Nanobody edits at a hydrophobic surface of RimM

The binder covers a stretch of ribosome maturation factor RimM, from Bacteroidota, where strands display aliphatic and aromatic side chains. Neighbouring loops add a tryptophan and acidic residues, and helices contribute lysines.

Target sequence, possibly a single domain of the protein: MASLRLENCVRIGYFQRTHGIEGTLVLDFSPEWGLSLASTTILILEINGLPVPWFIAEYGIRITSANTALVDLEWIEDDASAQKLCGLKVFLEKKEVIPAGKDQNYGTYEGFTIVDEQDEPVGLIIAENDYSGNFVFSVKTKKGTILVPYHPDLLIKADARQKKLTMQLPPGLVGI

Starting nanobody: EVQLVESGGGLVQAGGSLRLSCVASGISNHDPVFAWYRQPPGNERDWVATIPAQTKTPADSVKGRFTVSRDNAKNTLYLQMNSLEPEDTATYYCWDMMDPIWGQGTLVTVSS

The predicted pose of the binder on its target:
Amino acid sequence: MASLRLENCVRIGYFQRTHGIEGTLVLDFSPEWGLSLASTTILILEINGLPVPWFIAEYGIRITSANTALVDLEWIEDDASAQKLCGLKVFLEKKEVIPAGKDQNYGTYEGFTIVDEQDEPVGLIIAENDYSGNFVFSVKTKKGTILVPYHPDLLIKADARQKKLTMQLPPGLVGI
Amino acid sequence: EVQLVESGGGLVQAGGSLRLSCVASGISNHDPVFAWYRQPPGNERDWVATIPAQTKTPADSVKGRFTVSRDNAKNTLYLQMNSLEPEDTATYYCWDMMDPIWGQGTLVTVSS
């Protein structure tokens, strides 16, 4: 069983700044890690040369652009604590990385409505992007446009006649 | 501002058990997030387990064998180590992840 080592991790980005006053951090990340980021429960921070696991709070990931996410970490609940983490490099363990998927129908989903596992509407797909094998939908919602990472294994059902895409949402994605 | 002092290490035969203690002293201006790390001889420090107050998520290498707990009244963390193997031989450290200062640690030696 392997120990937690930085050599067994991939760097995905760094905490750029705080957001608000309740401990939220802005993660600047490389777009190929979007699905892995949205699906993980732990981020690895490099502190004093050592990998330090930090648990993501429930619903603690909100991807706001191809390169930016808002992150809530457990036990980081004020601006002062969050500021101590600014500038730190952020990693995922290699074993937690979700490999790029293949989808024969990718690129055909513009105009579809995404629903979740409970058939609740999420939003309208207005664009599809491929960031080095990490597929991302731009989804128009009541609250604005969000980025929803996509992997074929998350697809429950595609109904081209109704233009409806039923999918399991990544577990870290902020509820819409 | 918090000092952490580890104790409870010693020599134990393979298959045995030990309980390590980590006493926190001083006043913290944040809710501490404690972790246990270990440093095998000639190697770098490895993460073992983290306690946010309600979470017991150990590393895969010790899953099912090591249990972490906290006595908030005494500001003491415990690492219960069962079914010890020679590969568990290391100096064990507790660590406040929000204020990462290392203490002296406590040595655990597991003999064959």

Every structure and outcome here is a computed prediction, and binding has not been measured. Residues are numbered sequentially along each chain, not by an antibody scheme. Edits are always in the nanobody, and each mutant is compared with the parent sequence, meaning the best design up to that point.

1. Met98→Glu + Pro100→His, both in CDR3, has a negative predicted effect. In the parent sequence, Met98 lies against target Trp54, Ile76 and Ser81, and Pro100 against target Ile47. The mutant cannot be placed reliably on RimM. Polar side chains may suit this greasy patch poorly, but the edits cannot be judged separately.

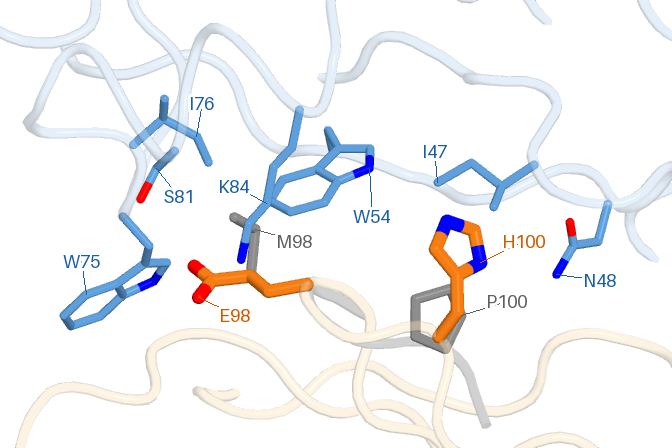
Met98→Glu + Pro100→His laid onto the parent pose near target Ile47, Trp54 and Ile76, with old side chains gray, new ones orange and target residues blue. Each close-up shows one of several predicted models, with close polar atoms joined by dashes; the text counts only contacts that most of the models share.

2. With Pro52→Leu + Pro100→Glu, the nanobody is expected to be a weaker binder. Pro52 in CDR2 rests on target Trp75, and Pro100 on target Ile47. Replacing both leaves no trustworthy binding geometry, so there are no new contacts to interpret. The starting sequence stays.

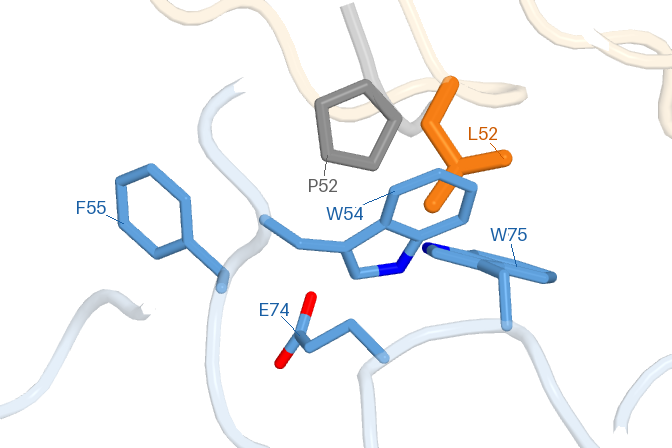
Pro52→Leu beside target Trp54, Phe55, Glu74 and Trp75.

3. Met98→Leu improves the modelled interface greatly. Leucine keeps methionine's contacts with target Trp54 and Ile76 and trades Ser81 for the helix residues Lys84 and Leu85. Binder Val33 also gains contact with target Trp54. A branched, less flexible side chain probably fits well between strand and helix. This mutant becomes the parent sequence.

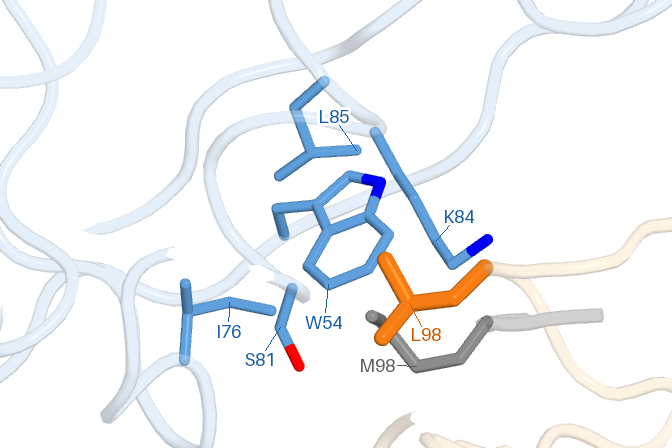
Met98→Leu among target Trp54, Ile76, Lys84 and Leu85.

4. For Asp31→Arg in CDR1, the predicted effect is positive. The aspartate has no lasting partner, whereas arginine forms a salt bridge with target Glu77 and a backbone hydrogen bond to target Ser81. A long, positive side chain plausibly suits this acidic loop better than a short, negative one. Arg31 is carried forward.

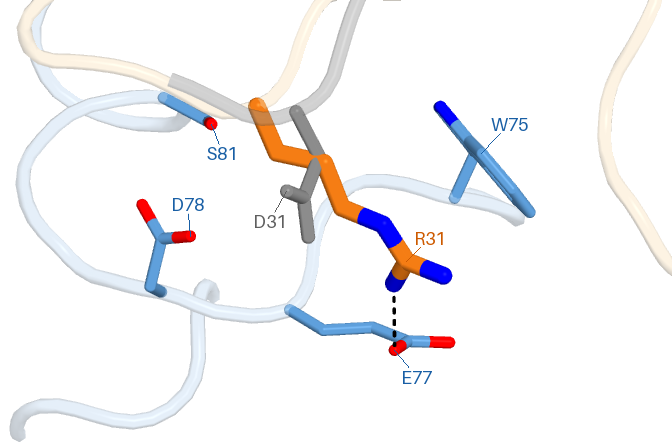
Asp31→Arg near target Glu77, Asp78 and Ser81.

5. Pro32→Thr + Val33→Ala + Pro52→Gly + Ala53→Arg leaves the modelled interface about as good as before. Binder position 32 stays uninvolved, Ala33 still meets target Trp54 and Trp75, and Gly52 only grazes the surface. Arg53, unlike the alanine, engages target Glu74 and Trp75 and pairs with Glu77. Losses elsewhere, including binder His30 against target Lys84, may cancel the gains. The parent sequence is unchanged.

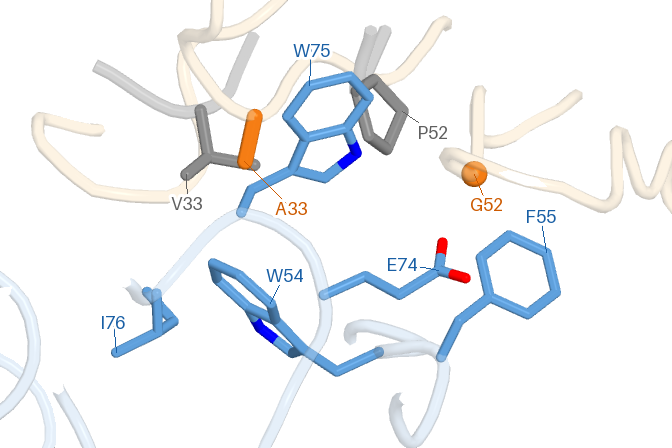
Val33→Ala + Pro52→Gly near target Trp54, Phe55 and Trp75.

6. Ala53→Arg + Pro100→Phe is expected to give a weaker binder. Here Arg53 leans on target Trp75 without a salt bridge. Phe100 retains proline's contact with target Ile47 but loses the packing and backbone hydrogen bond at target Asn48. Proline may help shape CDR3, though this pair cannot establish that. Salt bridges appear elsewhere, but the mutant is dropped.

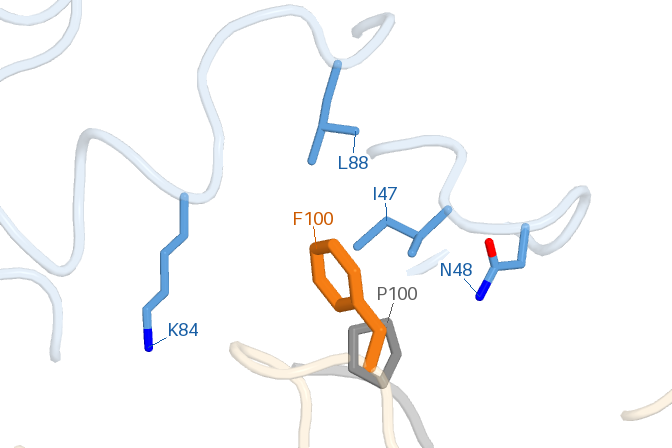
Pro100→Phe with target Ile47, Asn48, Lys84 and Leu88.

7. With Met97→His in CDR3, the modelled interface deteriorates. Both side chains touch target Val52 and Trp54, and binder Trp95 even gains target Leu50, so the contacts do not explain the result. The parent sequence keeps methionine.

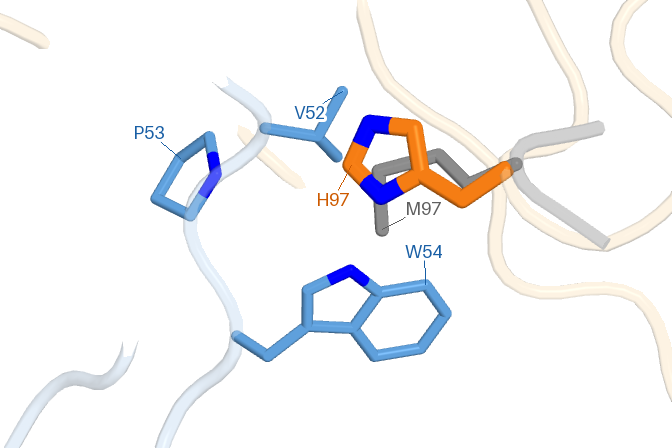
Met97→His beside target Val52, Pro53 and Trp54.

8. The predicted effect of Leu98→Gly is strongly negative. Leucine reaches target Trp54, Ile76, Ser81, Lys84 and Leu85, and without it no dependable pose emerges. Glycine removes the side chain and loosens the backbone, and either could unsettle CDR3. Leu98 stays.

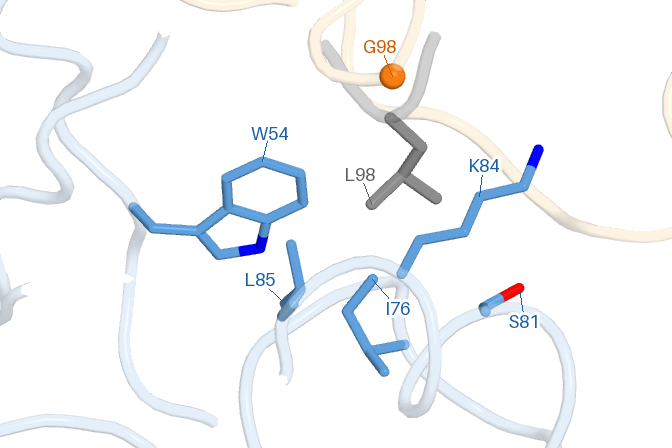
Leu98→Gly among target Trp54, Ile76, Ser81, Lys84 and Leu85.

9. Pro52→Glu has an essentially neutral predicted effect. Proline's packing against target Trp75 gives way to a backbone hydrogen bond with the same residue, apparently an even exchange in this version of CDR2. The edit is not adopted.

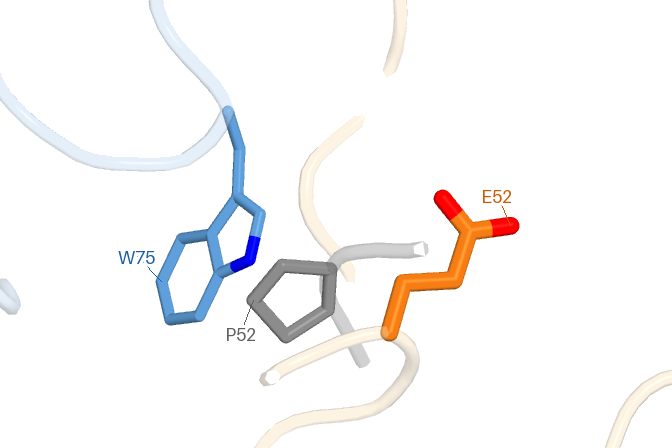
Pro52→Glu next to target Trp75.

10. The mutant Pro32→Thr + Pro52→Gly + Thr55→Arg + Thr57→Leu is expected to be a stronger binder. Where Thr55 simply touches target Glu74, Arg55 forms a salt bridge with it, lies on target Phe55 and hydrogen-bonds to the backbone of target Ile56. Leu57 turns threonine's glancing contact with target Phe55 into packing against Phe55 and Ile42. Thr32 makes no steady contact and Gly52 very little, while binder Ala53 gains a backbone hydrogen bond to target Glu74. The contacts suggest a role for positions 55 and 57, but no edit is isolated. All four enter the parent sequence.

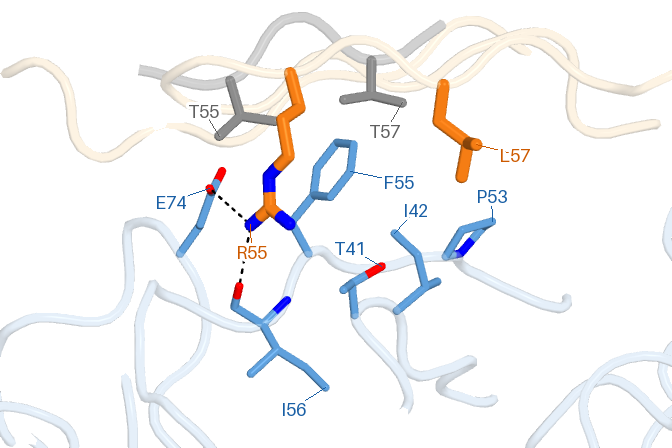
Thr55→Arg + Thr57→Leu with target Ile42, Phe55, Ile56 and Glu74.

11. Gly52→Glu makes the modelled interface deteriorate sharply. Glutamate presses on target Trp54 and Phe55, where glycine hardly meets the surface, and the hydrogen bonds from binder Ala53 to target Glu74 and from binder Arg55 to target Ile56 disappear. Since glutamate is tolerated in mutant 9, the likely problem is lack of room in the remodelled CDR2. Glycine is retained.

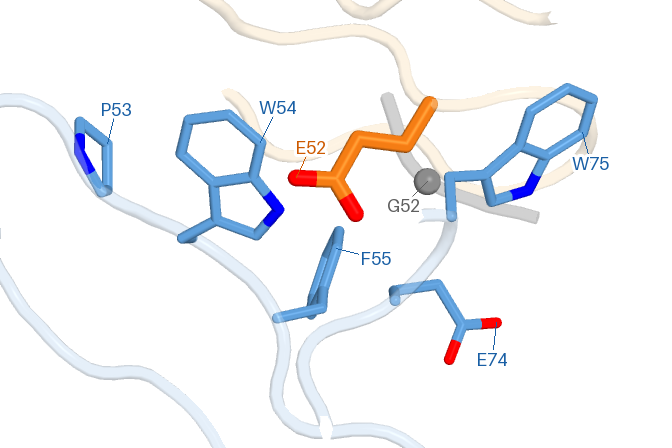
Gly52→Glu near target Trp54, Phe55 and Glu74.

12. After Leu98→Asn, predicted binding is about the same. Leucine's packing against target Ile76, Ser81, Lys84 and Leu85 is replaced by faint contacts, and binder Val33, Trp95 and Pro100 lose some packing too. The contacts do not account for this tolerance, which cautions against calling position 98 strictly hydrophobic. Leucine remains in the parent sequence.

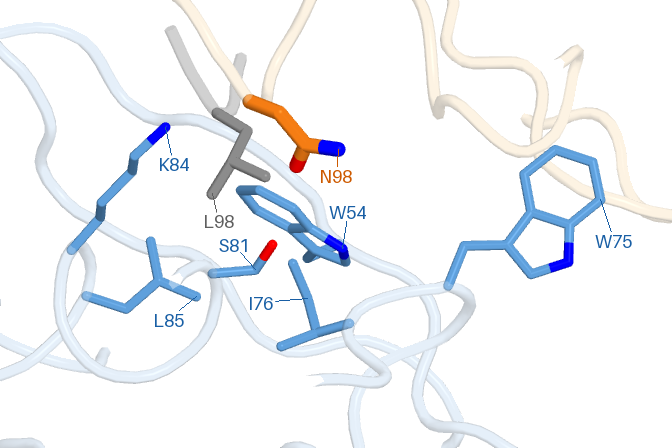
Leu98→Asn among target Trp54, Trp75, Ile76 and Lys84.

13. Trp95→Asp + Leu98→Ile is expected to be a much weaker binder. Trp95 in CDR3 covers target Ile47, Leu50 and Val52, whereas aspartate holds none of them. Ile98 still meets target Ile76 and Lys84 and adds Trp54, but binder Tyr37 loses its hydrogen bond to the backbone of target Pro51. Swapping an aromatic ring for a charge beside nonpolar strands is the likelier cause, although it is not tested alone. Neither edit is kept.

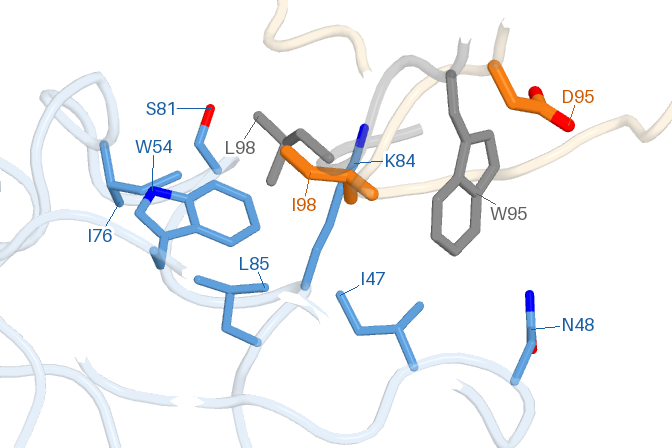
Trp95→Asp + Leu98→Ile with target Ile47, Trp54, Ile76 and Lys84.

14. Leu57→Asp has a negative predicted effect. Aspartate still reaches target Phe55 but no longer Ile42. A short carboxylate is presumably a poor partner for these hydrophobic residues, which supports keeping leucine.

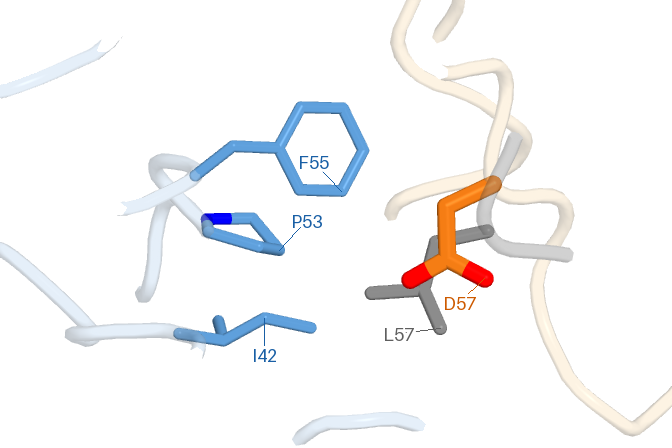
Leu57→Asp beside target Ile42, Pro53 and Phe55.

15. Under Ala53→Phe + Leu57→Gly + Leu98→Lys + Pro100→Arg, the modelled interface deteriorates severely. The parent residues hold target Glu74, Trp75, Ile42 and Phe55 through CDR2, and target Ile47, Ile76 and the adjoining helix through CDR3. The mutant has no credible placement. Lost packing and charges near nonpolar surface may both contribute, and the whole set is discarded.

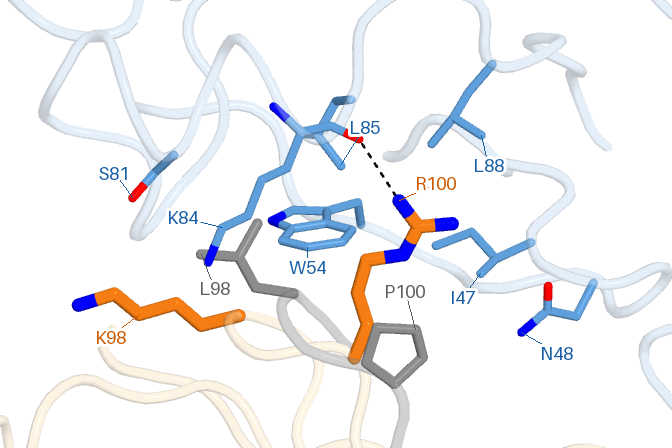
Leu98→Lys + Pro100→Arg near target Ile47, Trp54, Lys84 and Leu85.

16. For Gly52→Leu, the predicted effect is large and negative. Like glutamate in mutant 11, leucine contacts target Trp54 and Phe55 while the CDR2 hydrogen bonds to target Glu74 and Ile56 vanish. The same pattern from a charged and a nonpolar side chain points to size as the trouble. Gly52 stays.

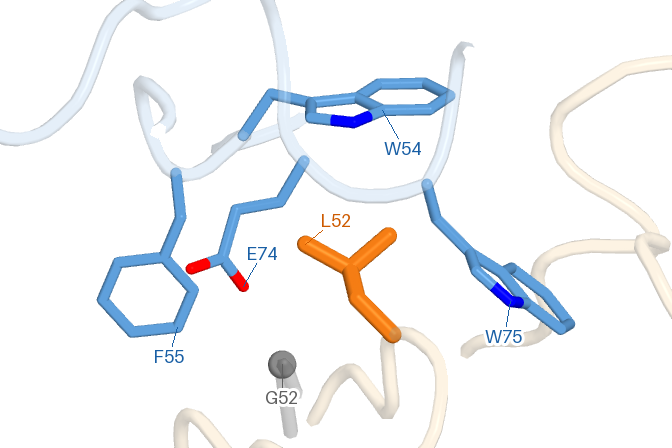
Gly52→Leu with target Trp54, Phe55, Glu74 and Trp75.

17. With Ala53→Arg + Met97→His, the modelled interface improves. Arg53 keeps alanine's backbone hydrogen bond to target Glu74 and its contact with Trp75, adding packing on Glu74 and a salt bridge with Glu77. His97 touches target Ile47 as well as Val52 and Trp54. Binder Phe34 replaces Val33 against target Trp54, and binder Tyr37 loses its hydrogen bond to target Pro51. Histidine alone is unfavorable in mutant 7, and arginine features in mutants 5 and 6 without a net gain, so the benefit seems to depend on context. Both edits are carried forward.

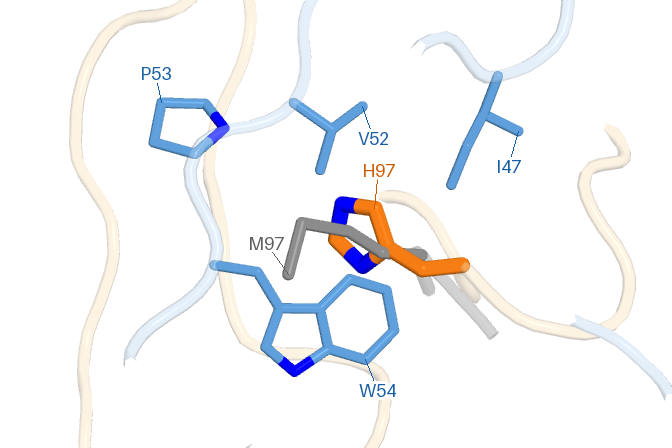
Met97→His near target Ile47, Val52 and Trp54.

18. Phe34→Leu + Asp99→Thr is expected to bind about as well as the parent sequence. Phe34's packing on target Trp54 and Trp75 is lost, as is Asp99's salt bridge with target Lys84, and neither replacement finds a steady partner. Binder Val33 takes over the tryptophans and binder Tyr37 regains its hydrogen bond, which may compensate. The edits are not kept.

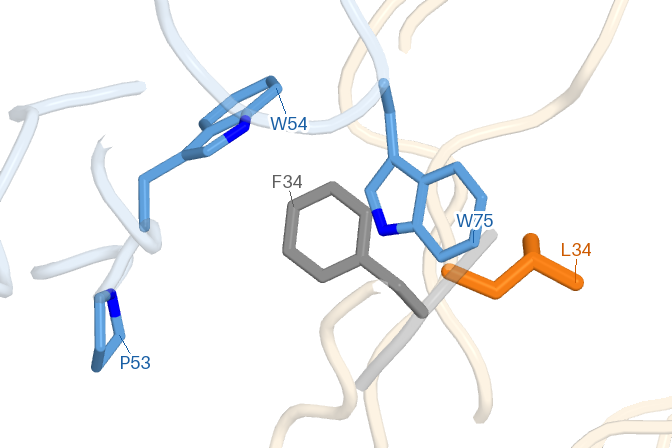
Phe34→Leu beside target Pro53, Trp54 and Trp75.

The best design overall is mutant 17, which has a confidently modelled interface and is expected to be a much stronger binder than the start. It carries Asp31→Arg + Pro32→Thr + Pro52→Gly + Ala53→Arg + Thr55→Arg + Thr57→Leu + Met97→His + Met98→Leu.

Final sequence: EVQLVESGGGLVQAGGSLRLSCVASGISNHRTVFAWYRQPPGNERDWVATIGRQRKLPADSVKGRFTVSRDNAKNTLYLQMNSLEPEDTATYYCWDHLDPIWGQGTLVTVSS

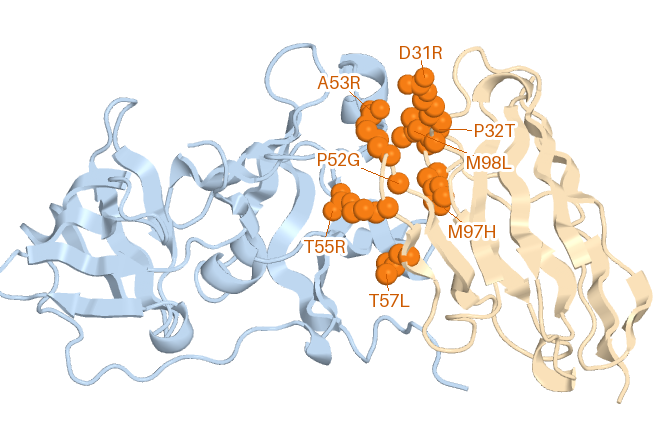
The whole final complex, with the target pale blue, the binder pale orange and side chains that differ from the start as orange spheres.

For this target, the predictions favor a hydrophobic center with positive charge toward the acidic loop. In CDR3, that means aromatic Trp95 over target Ile47 and Leu50, Pro100 beside target Ile47 and Asn48, and Leu98 against target Ile76 and Leu85, although asparagine is tolerated there. In CDR2, they favor nonpolar Leu57 on target Ile42 and Phe55, and designs with Arg53 and Arg55 facing target Glu77 and Glu74. Binder Arg31 also helps when introduced, and ends up against target Trp75. The framework adds Asp46, paired with target Arg5, and Trp47 and Trp102 on target Pro53 and Leu50.

The predictions disfavor glycine at binder position 98, aspartate at 57, and a bulky residue at 52 once CDR2 is remodelled. Every combination that replaces binder Trp95 or Pro100 also fares worse in the models, so both are best left in place.